Shaping a Minibinder Against the Quinol Monooxygenase YgiN

An arginine projects from a helix of the bacterial quinol monooxygenase YgiN, placing a positive charge beside a leucine-rich patch and an accessible strand edge. This surface is the target of an 81-residue minibinder. Every structure and every change in binding described here comes from computation, and none from laboratory measurement.

Target sequence: MPIVRIAELEIDPDQLERYKTLLAEEIEASVTKEPGVLALYAVSLAGSPAQIRIVEIYTDQQAYEAHLRTPHFLAYKTQTAAMVRSLRLVETDPILLRAKGG

Starting binder sequence: GKYDKADEVAKENYDKLKKEAEKEGLKIFLFVNDKGELPIMVHDKKTGRESFFAFKVSPNLTEEELYYYFKEAIRRFKEKQ

Predicted structure:
């Protein structure tokens, strides 16, 4: 069963552009290098740019745990630790996962 | 690699530490990477709050040292509430 999580983050506004650069690098590395990372979609809330939402989709629990072990994920977490004011990780029960293009 | 034995200590004790964290309503994930870092992720299942801690360890990490870092991560997690 796929693992679907929604990360809800509040980022220090003074560091937002640097955070977005580091997040984009982590997402590209994850999707490119990890077959078990099916999607990482990151957005900011319209009108509230420091409020970030990430939809994370992994093939299974083992794929998620492998992701946590990667150097690119650890680099992202350590480099952004002081920029993140809060993080809430929402577990979900998927209804349907579909995307065009694949 | 240099830290394979330390990561093995983490793997061998993971289920015990996970069960201990569950008694406090917490989920954890931890391991030792090839740079001698011990990341510990702590997640409160009720609130969704999650924090990430990383500790520097030796290649000869013992079970006692691992338990110390586990407890420290949980202590820091509770402080940030």
């Amino acid at each position: 069963m796929p693992i679907v999580r929604i990360a809800e983050l509040e980022i220090d506004p003074d560091q937002l552009e640097r955070y977005k650069t580091l997040l984009a690098e982590e997402i590209e590395a994850s999707v490119t290098k990890e077959p078990g990372v099916l999607a990482l979609y990151a957005v900011s809330l319209a009108g509230s740019p420091a409020q970030i939402r990430i939809v994370e989709i992994y093939t299974d629990q083992q794929a998620y745990e492998a992701h946590l072990r990667t150097p690119h994920f650890l680099a992202y977490k350590t480099q952004t630790a002081a920029m993140v004011r809060s993080l809430r990780l929402v577990e979900t029960d998927p209804i349907l996962l579909r995307a065009k293009g694949g | 690699g240099k830290y394979d034995k330390a990561d093995e200590v983490a793997k061998e004790n993971y289920d015990k530490l996970k069960k201990e964290a569950e008694k406090e309503g917490l989920k954890i994930f931890l391991f030792v990477n090839d740079k001698g870092e011990l990341p510990i992720m702590v997640h409160d299942k009720k609130t969704g709050r999650e924090s990430f801690f990383a500790f520097k360890v030796s290649p000869n990490l013992t079970e006692e040292e691992l338990y110390y870092y586990f407890k420290e991560a949980i202590r820091r997690f509770k402080e940030k509430q």

In the starting model, that arginine, target Arg69, forms a salt bridge with binder Asp7. Binder Phe29, Phe31, Pro39, Met41 and Phe52 cover the helical part of the site, while the binder's third strand pairs with the target backbone at Leu87 and Leu89. Each trial alters the baseline, meaning the best design so far.

The first trial makes the replacement Glu50Val, and as a result predicted affinity is lost. Both glutamate and valine keep the backbone hydrogen bond to target Leu87 and rest against target Leu87 and Leu89. The binder shifts its pose, but the contacts do not explain the loss. The starting design remains the baseline.

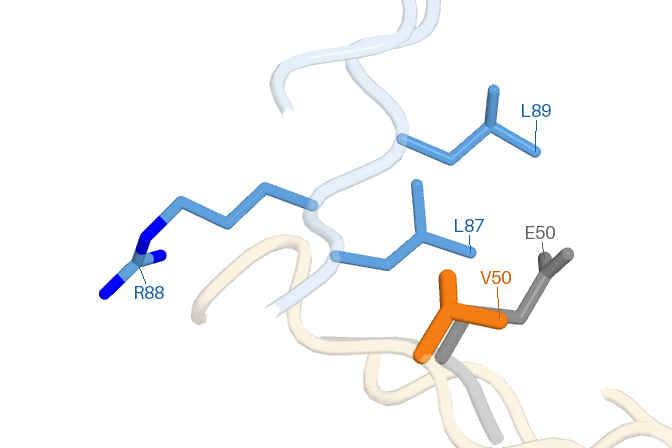
Glu50Val is shown with the old side chain in gray, the new one in orange, and target Leu87, Arg88 and Leu89 in blue. In every panel, a dashed line is a polar contact in that particular model; the description keeps to bonds found in a majority of the models.

Once Asn33Val, Met41Trp and Gly48Glu are made, the binder is expected to grip far more loosely than the baseline. Beforehand, Asn33 grazes target Leu74, Met41 lies against target Leu68 and Phe73, and Gly48 bonds to the backbone of target Leu89. Afterwards the binder cannot be placed reliably. Tryptophan may crowd the helical patch, or glutamate may disturb the strand pairing, but the effects cannot be separated.

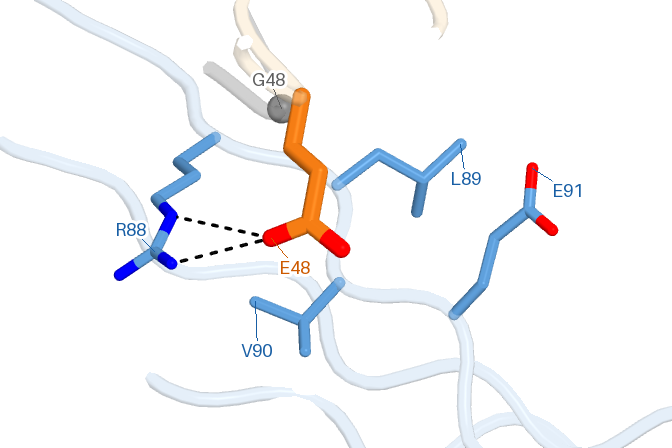
Gly48Glu appears beside target Arg88, Leu89, Val90 and Glu91.

The binder bearing Phe31Ile, His43Phe and Glu50Phe is predicted to stick far worse than the baseline. The original residues span the site, with Phe31 on target Leu68 and Arg69, and His43 and Glu50 both on target Leu89. The variant has no dependable bound arrangement, which suggests that adding hydrophobic side chains is not enough to suit a leucine-rich surface.

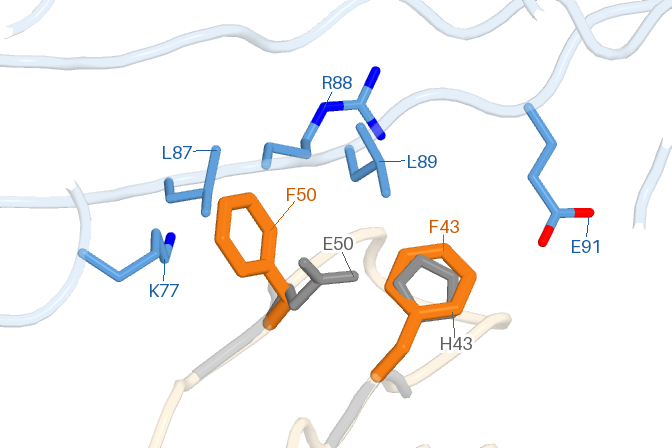
Glu50Phe and His43Phe are overlaid on the baseline pose near target Lys77, Leu87, Leu89 and Glu91.

As a result of Lys27Ser, Phe29Leu and His43Phe, much computed affinity is lost. Serine removes the charge with which Lys27 pairs with target Glu91, and leucine removes the ring that Phe29 lays across target Glu65, Leu68 and Arg69. Either could matter, as could the loss of polarity at binder position 43, but the new complex is too uncertain to tell.

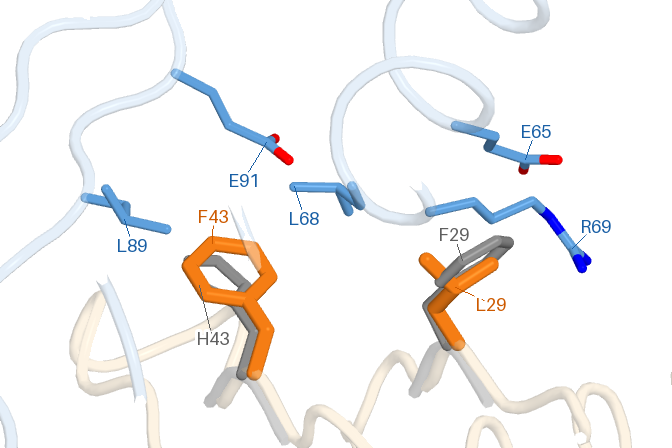
Phe29Leu and His43Phe are drawn with target Glu65, Leu68, Arg69, Leu89 and Glu91.

Once His43Arg is made, the binder is predicted to grip more tightly than the baseline. Histidine, on the second strand, simply rests on target Leu89. Arginine keeps that contact and adds a hydrogen bond to target Tyr64 and a salt bridge with target Glu91. Its long stem can cover the leucine while its charged tip reaches polar partners, which apparently outweighs the nearby positive charge of target Arg5. This variant becomes the baseline.

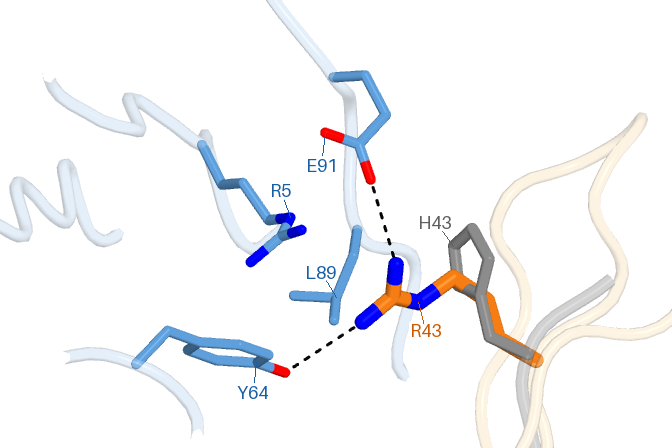
His43Arg sits among target Arg5, Tyr64, Leu89 and Glu91.

The binder bearing Glu50Phe is expected to stick far worse than this baseline. The backbone bond and packing at target Leu87 persist, the ring reaches target Leu89, and binder Met41 gains contact with target Phe73, so the contacts offer no clear cause. Since valine also fares poorly, the position may prefer a flexible, acidic side chain to a hydrophobic one. Glu50 stays.

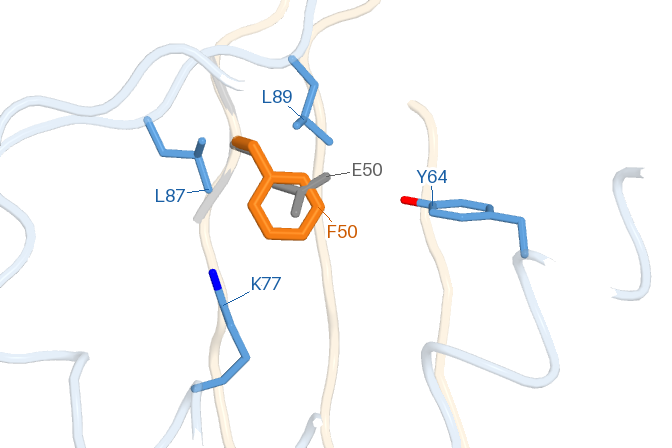
Glu50Phe is shown with target Tyr64, Lys77, Leu87 and Leu89.

With Lys11Arg, Tyr14Phe and Thr47Ile, modelled affinity falls. Binder position 11 still holds a positive charge near target Arg69, and loop position 47 keeps its backbone hydrogen bond to target Arg88. Position 14, stripped of its hydroxyl, loses a faint contact with target Glu65. These small differences do not identify a cause, and the set is dropped.

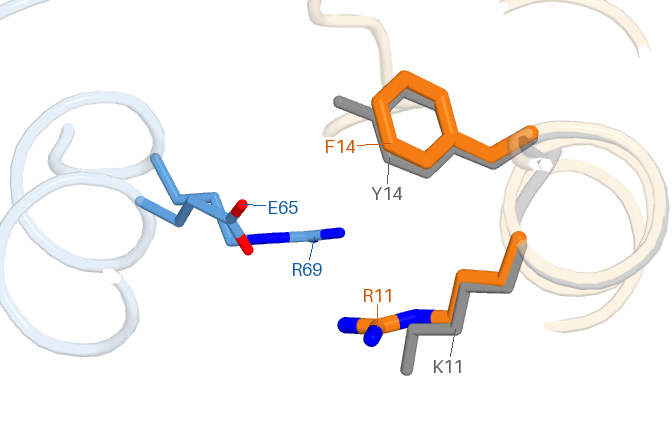
Lys11Arg and Tyr14Phe appear with target Glu65 and Arg69.

Once Phe29Arg is made, the predicted grip is far looser than the baseline's. On the first strand, phenylalanine contacts target Glu65, Leu68 and Arg69, whereas arginine retains only Leu68. A flat, neutral ring probably suits the shelf formed by the leucine and the hydrocarbon stems of its charged neighbours, where a new charge would be costly to bury.

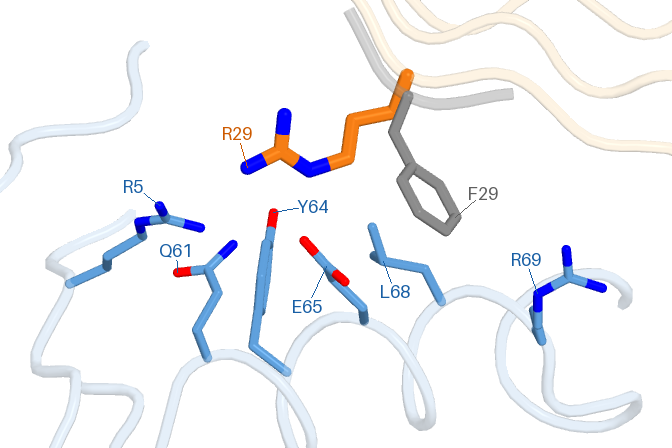
Phe29Arg is drawn near target Tyr64, Glu65, Leu68 and Arg69.

The binder bearing Phe52Arg is computed to stick far worse than the baseline. Phe52, on the third strand, nestles against target Leu74, Lys77 and Thr78, and with arginine there the model finds no trustworthy placement. The ring likely serves as a hydrophobic anchor, and a positive charge beside target Lys77 may compound its loss.

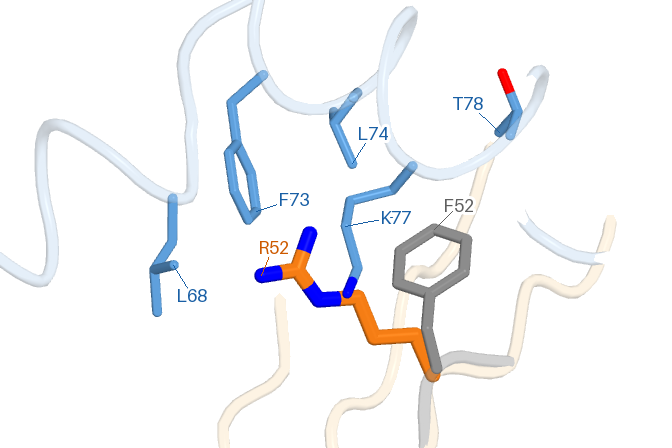
Phe52Arg is overlaid on the baseline pose beside target Phe73, Leu74, Lys77 and Thr78.

As a result of Glu8Gln, Asn33Ser and Arg49Asn, predicted affinity is gained. The contacts do not show why. Before and after, binder position 8 has no lasting partner, position 33 brushes target Leu74, and position 49 brushes target Leu87 and Arg88. Removing a positive charge near Arg88 might help, but no replacement can be credited alone. All three enter the baseline.

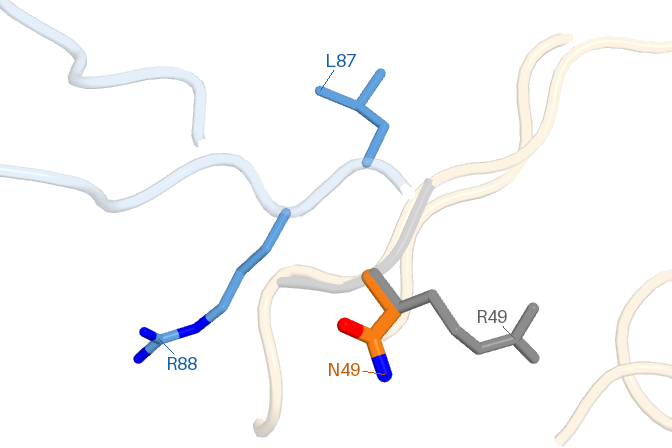
Arg49Asn lies alongside target Leu87 and Arg88.

Once Lys11Asp, Phe31Tyr and Phe52Asn are made, the binder is expected to hold more loosely than the new baseline. Asp11 turns a like-charge encounter with target Arg69 into a salt bridge. However, binder Tyr31 and Met41 both lose target Leu68, and Asn52 only skims target Lys77 and Leu87. The lost hydrophobic packing plausibly outweighs the new charge pair.

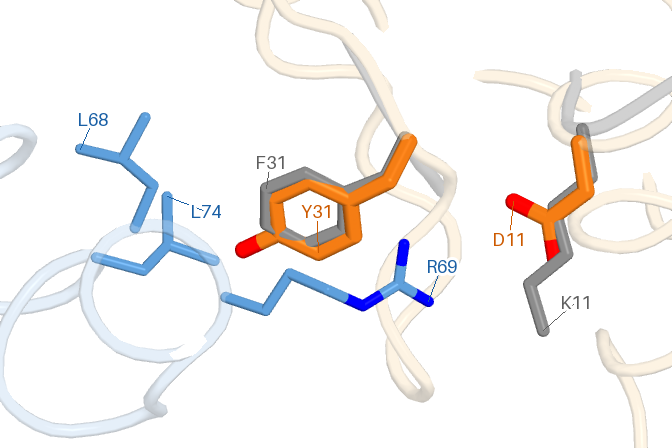
Phe31Tyr and Lys11Asp are shown with target Leu68, Arg69 and Leu74.

The binder bearing Glu24Gln, Asp44Ser and Lys56Gln is predicted to stick about as well as the baseline. None of these positions steadily touches the target in either form, which probably explains the tolerance. Binder Glu37 picks up a contact with target Leu74 without evident benefit, and the baseline stands.

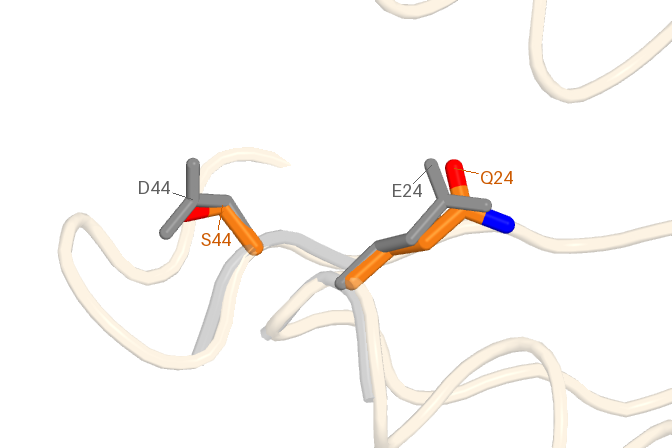
Glu24Gln and Asp44Ser are shown with no target residue close enough to draw.

As a result of Lys11Glu, computed affinity is essentially neither gained nor lost. On the first helix, a salt bridge with target Arg69 takes the place of two neighbouring positive charges. Water may screen this pair so well that its sign matters little. Lys11 is retained.

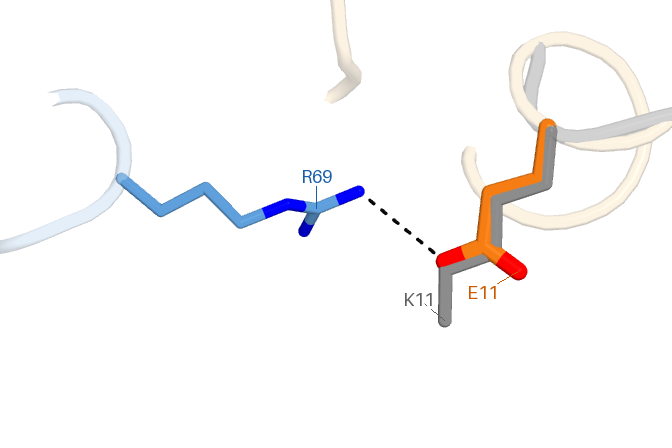
Lys11Glu faces target Arg69.

Once Phe29Arg, Phe31Trp and Gly48Tyr are made, the modelled grip is far looser than the baseline's. Arg29 forms a salt bridge with target Glu65 but leaves target Arg69, while Trp31 keeps the old ring's partners. Tyr48 preserves its backbone bond and adds packing on target Leu89, Val90 and Glu91, although binder Arg43 loses its hydrogen bond to target Tyr64. Phe29Arg, damaging by itself, is a likely contributor, and the added contacts do not rescue the design.

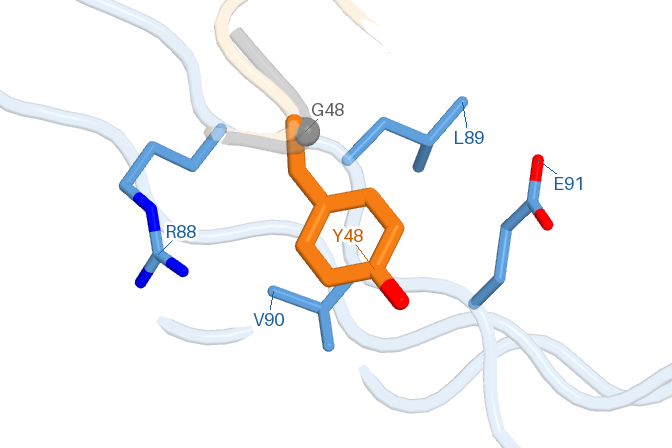
Gly48Tyr appears beside target Arg88, Leu89, Val90 and Glu91.

The binder bearing Tyr68Lys is expected to stick roughly as well as the baseline. This position on the binder's second helix makes no stable target contact with either side chain, consistent with a place outside the interface. The replacement is not kept.

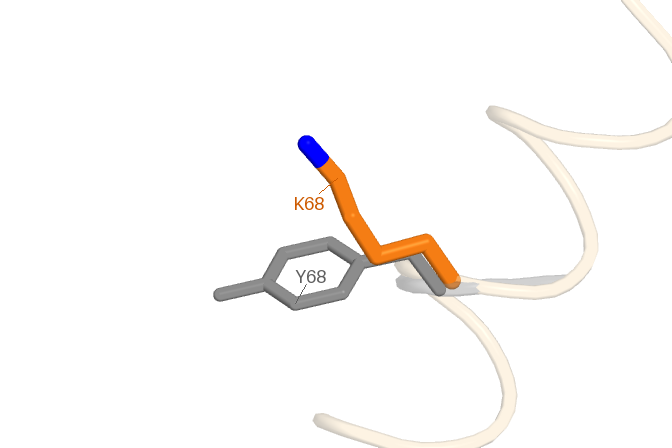
Tyr68Lys is shown on the binder, with no target residue within drawing range.

With Phe31Ile, Arg43Asn and Asn49Ile, predicted affinity is lost. Ile31 trades target Leu68 for Leu74, and Ile49 settles against target Arg88. The short Asn43 gives up target Tyr64 and Glu91 and scarcely reaches Leu89, while binder Asp7 loses its salt bridge with target Arg69. The result fits the earlier benefit of Arg43, though this trial does not isolate it.

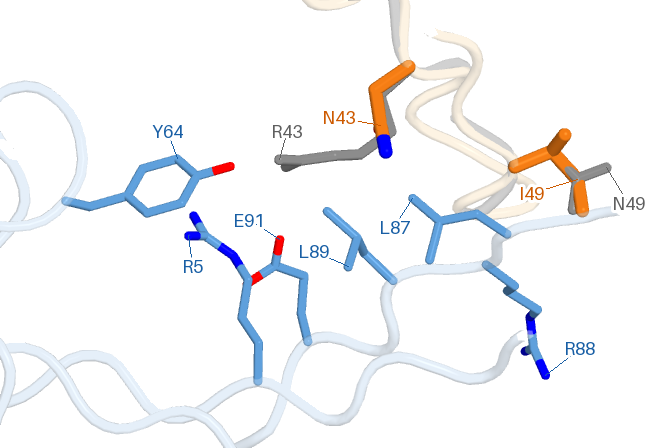
Arg43Asn and Asn49Ile are drawn with target Tyr64, Arg88, Leu89 and Glu91.

Once Phe31Ile, Gly48Asp and Phe52Asp are made, the binder is predicted to grip far more loosely than the baseline. The rings that covered target Leu68 and Leu74 are gone, an acid replaces the glycine paired with target Leu89, and no reliable complex emerges. As with Phe52Arg, a charge at a hydrophobic anchor may be part of the cause.

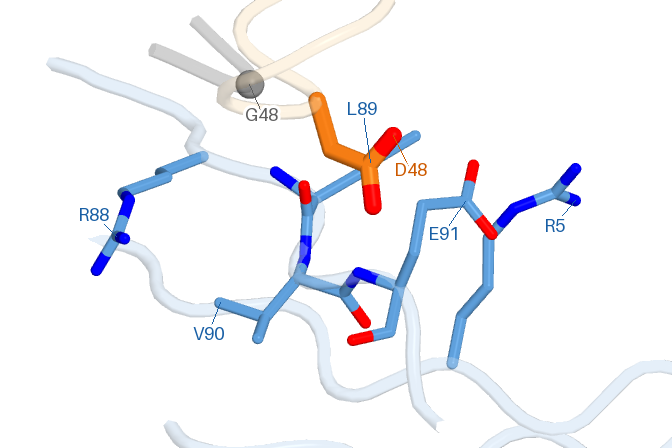
Gly48Asp is overlaid on the baseline pose near target Arg5, Arg88, Leu89 and Glu91.

The best design overall carries Glu8Gln, Asn33Ser, His43Arg and Arg49Asn. It is predicted to bind far better than the starting design, and its interface is modelled with confidence.

Final binder sequence: GKYDKADQVAKENYDKLKKEAEKEGLKIFLFVSDKGELPIMVRDKKTGNESFFAFKVSPNLTEEELYYYFKEAIRRFKEKQ

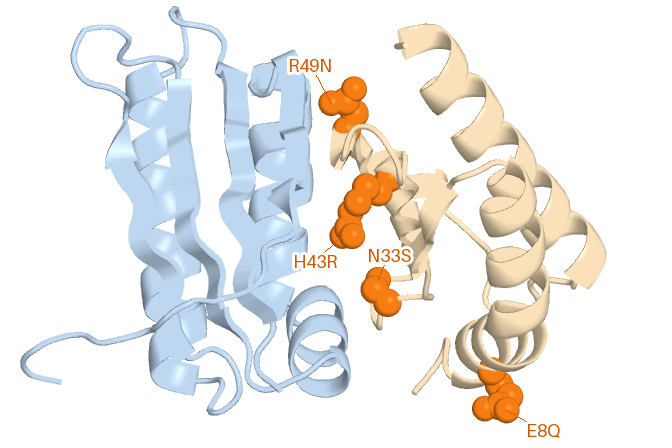
The final complex shows the target in pale blue and the binder in pale orange, with side chains that differ from the start as orange spheres.

Against the helical part of this site, the predictions favor aromatic, uncharged side chains: binder Phe29 on target Glu65, Leu68 and Arg69, and binder Phe52 on target Leu74, Lys77 and Thr78. Binder Phe31, Pro39 and Met41 complete the hydrophobic cover and Asp7 pairs with target Arg69, although none of these four is tested alone. Along the target strand, the favored design makes backbone hydrogen bonds through binder Thr47, Gly48 and Glu50, and places a long, positive side chain at position 43, where arginine links target Tyr64, Leu89 and Glu91. The predictions argue against charge at binder positions 29 and 52 and against hydrophobic replacements for Glu50, and they give no reason to sacrifice aromatic packing for an extra salt bridge.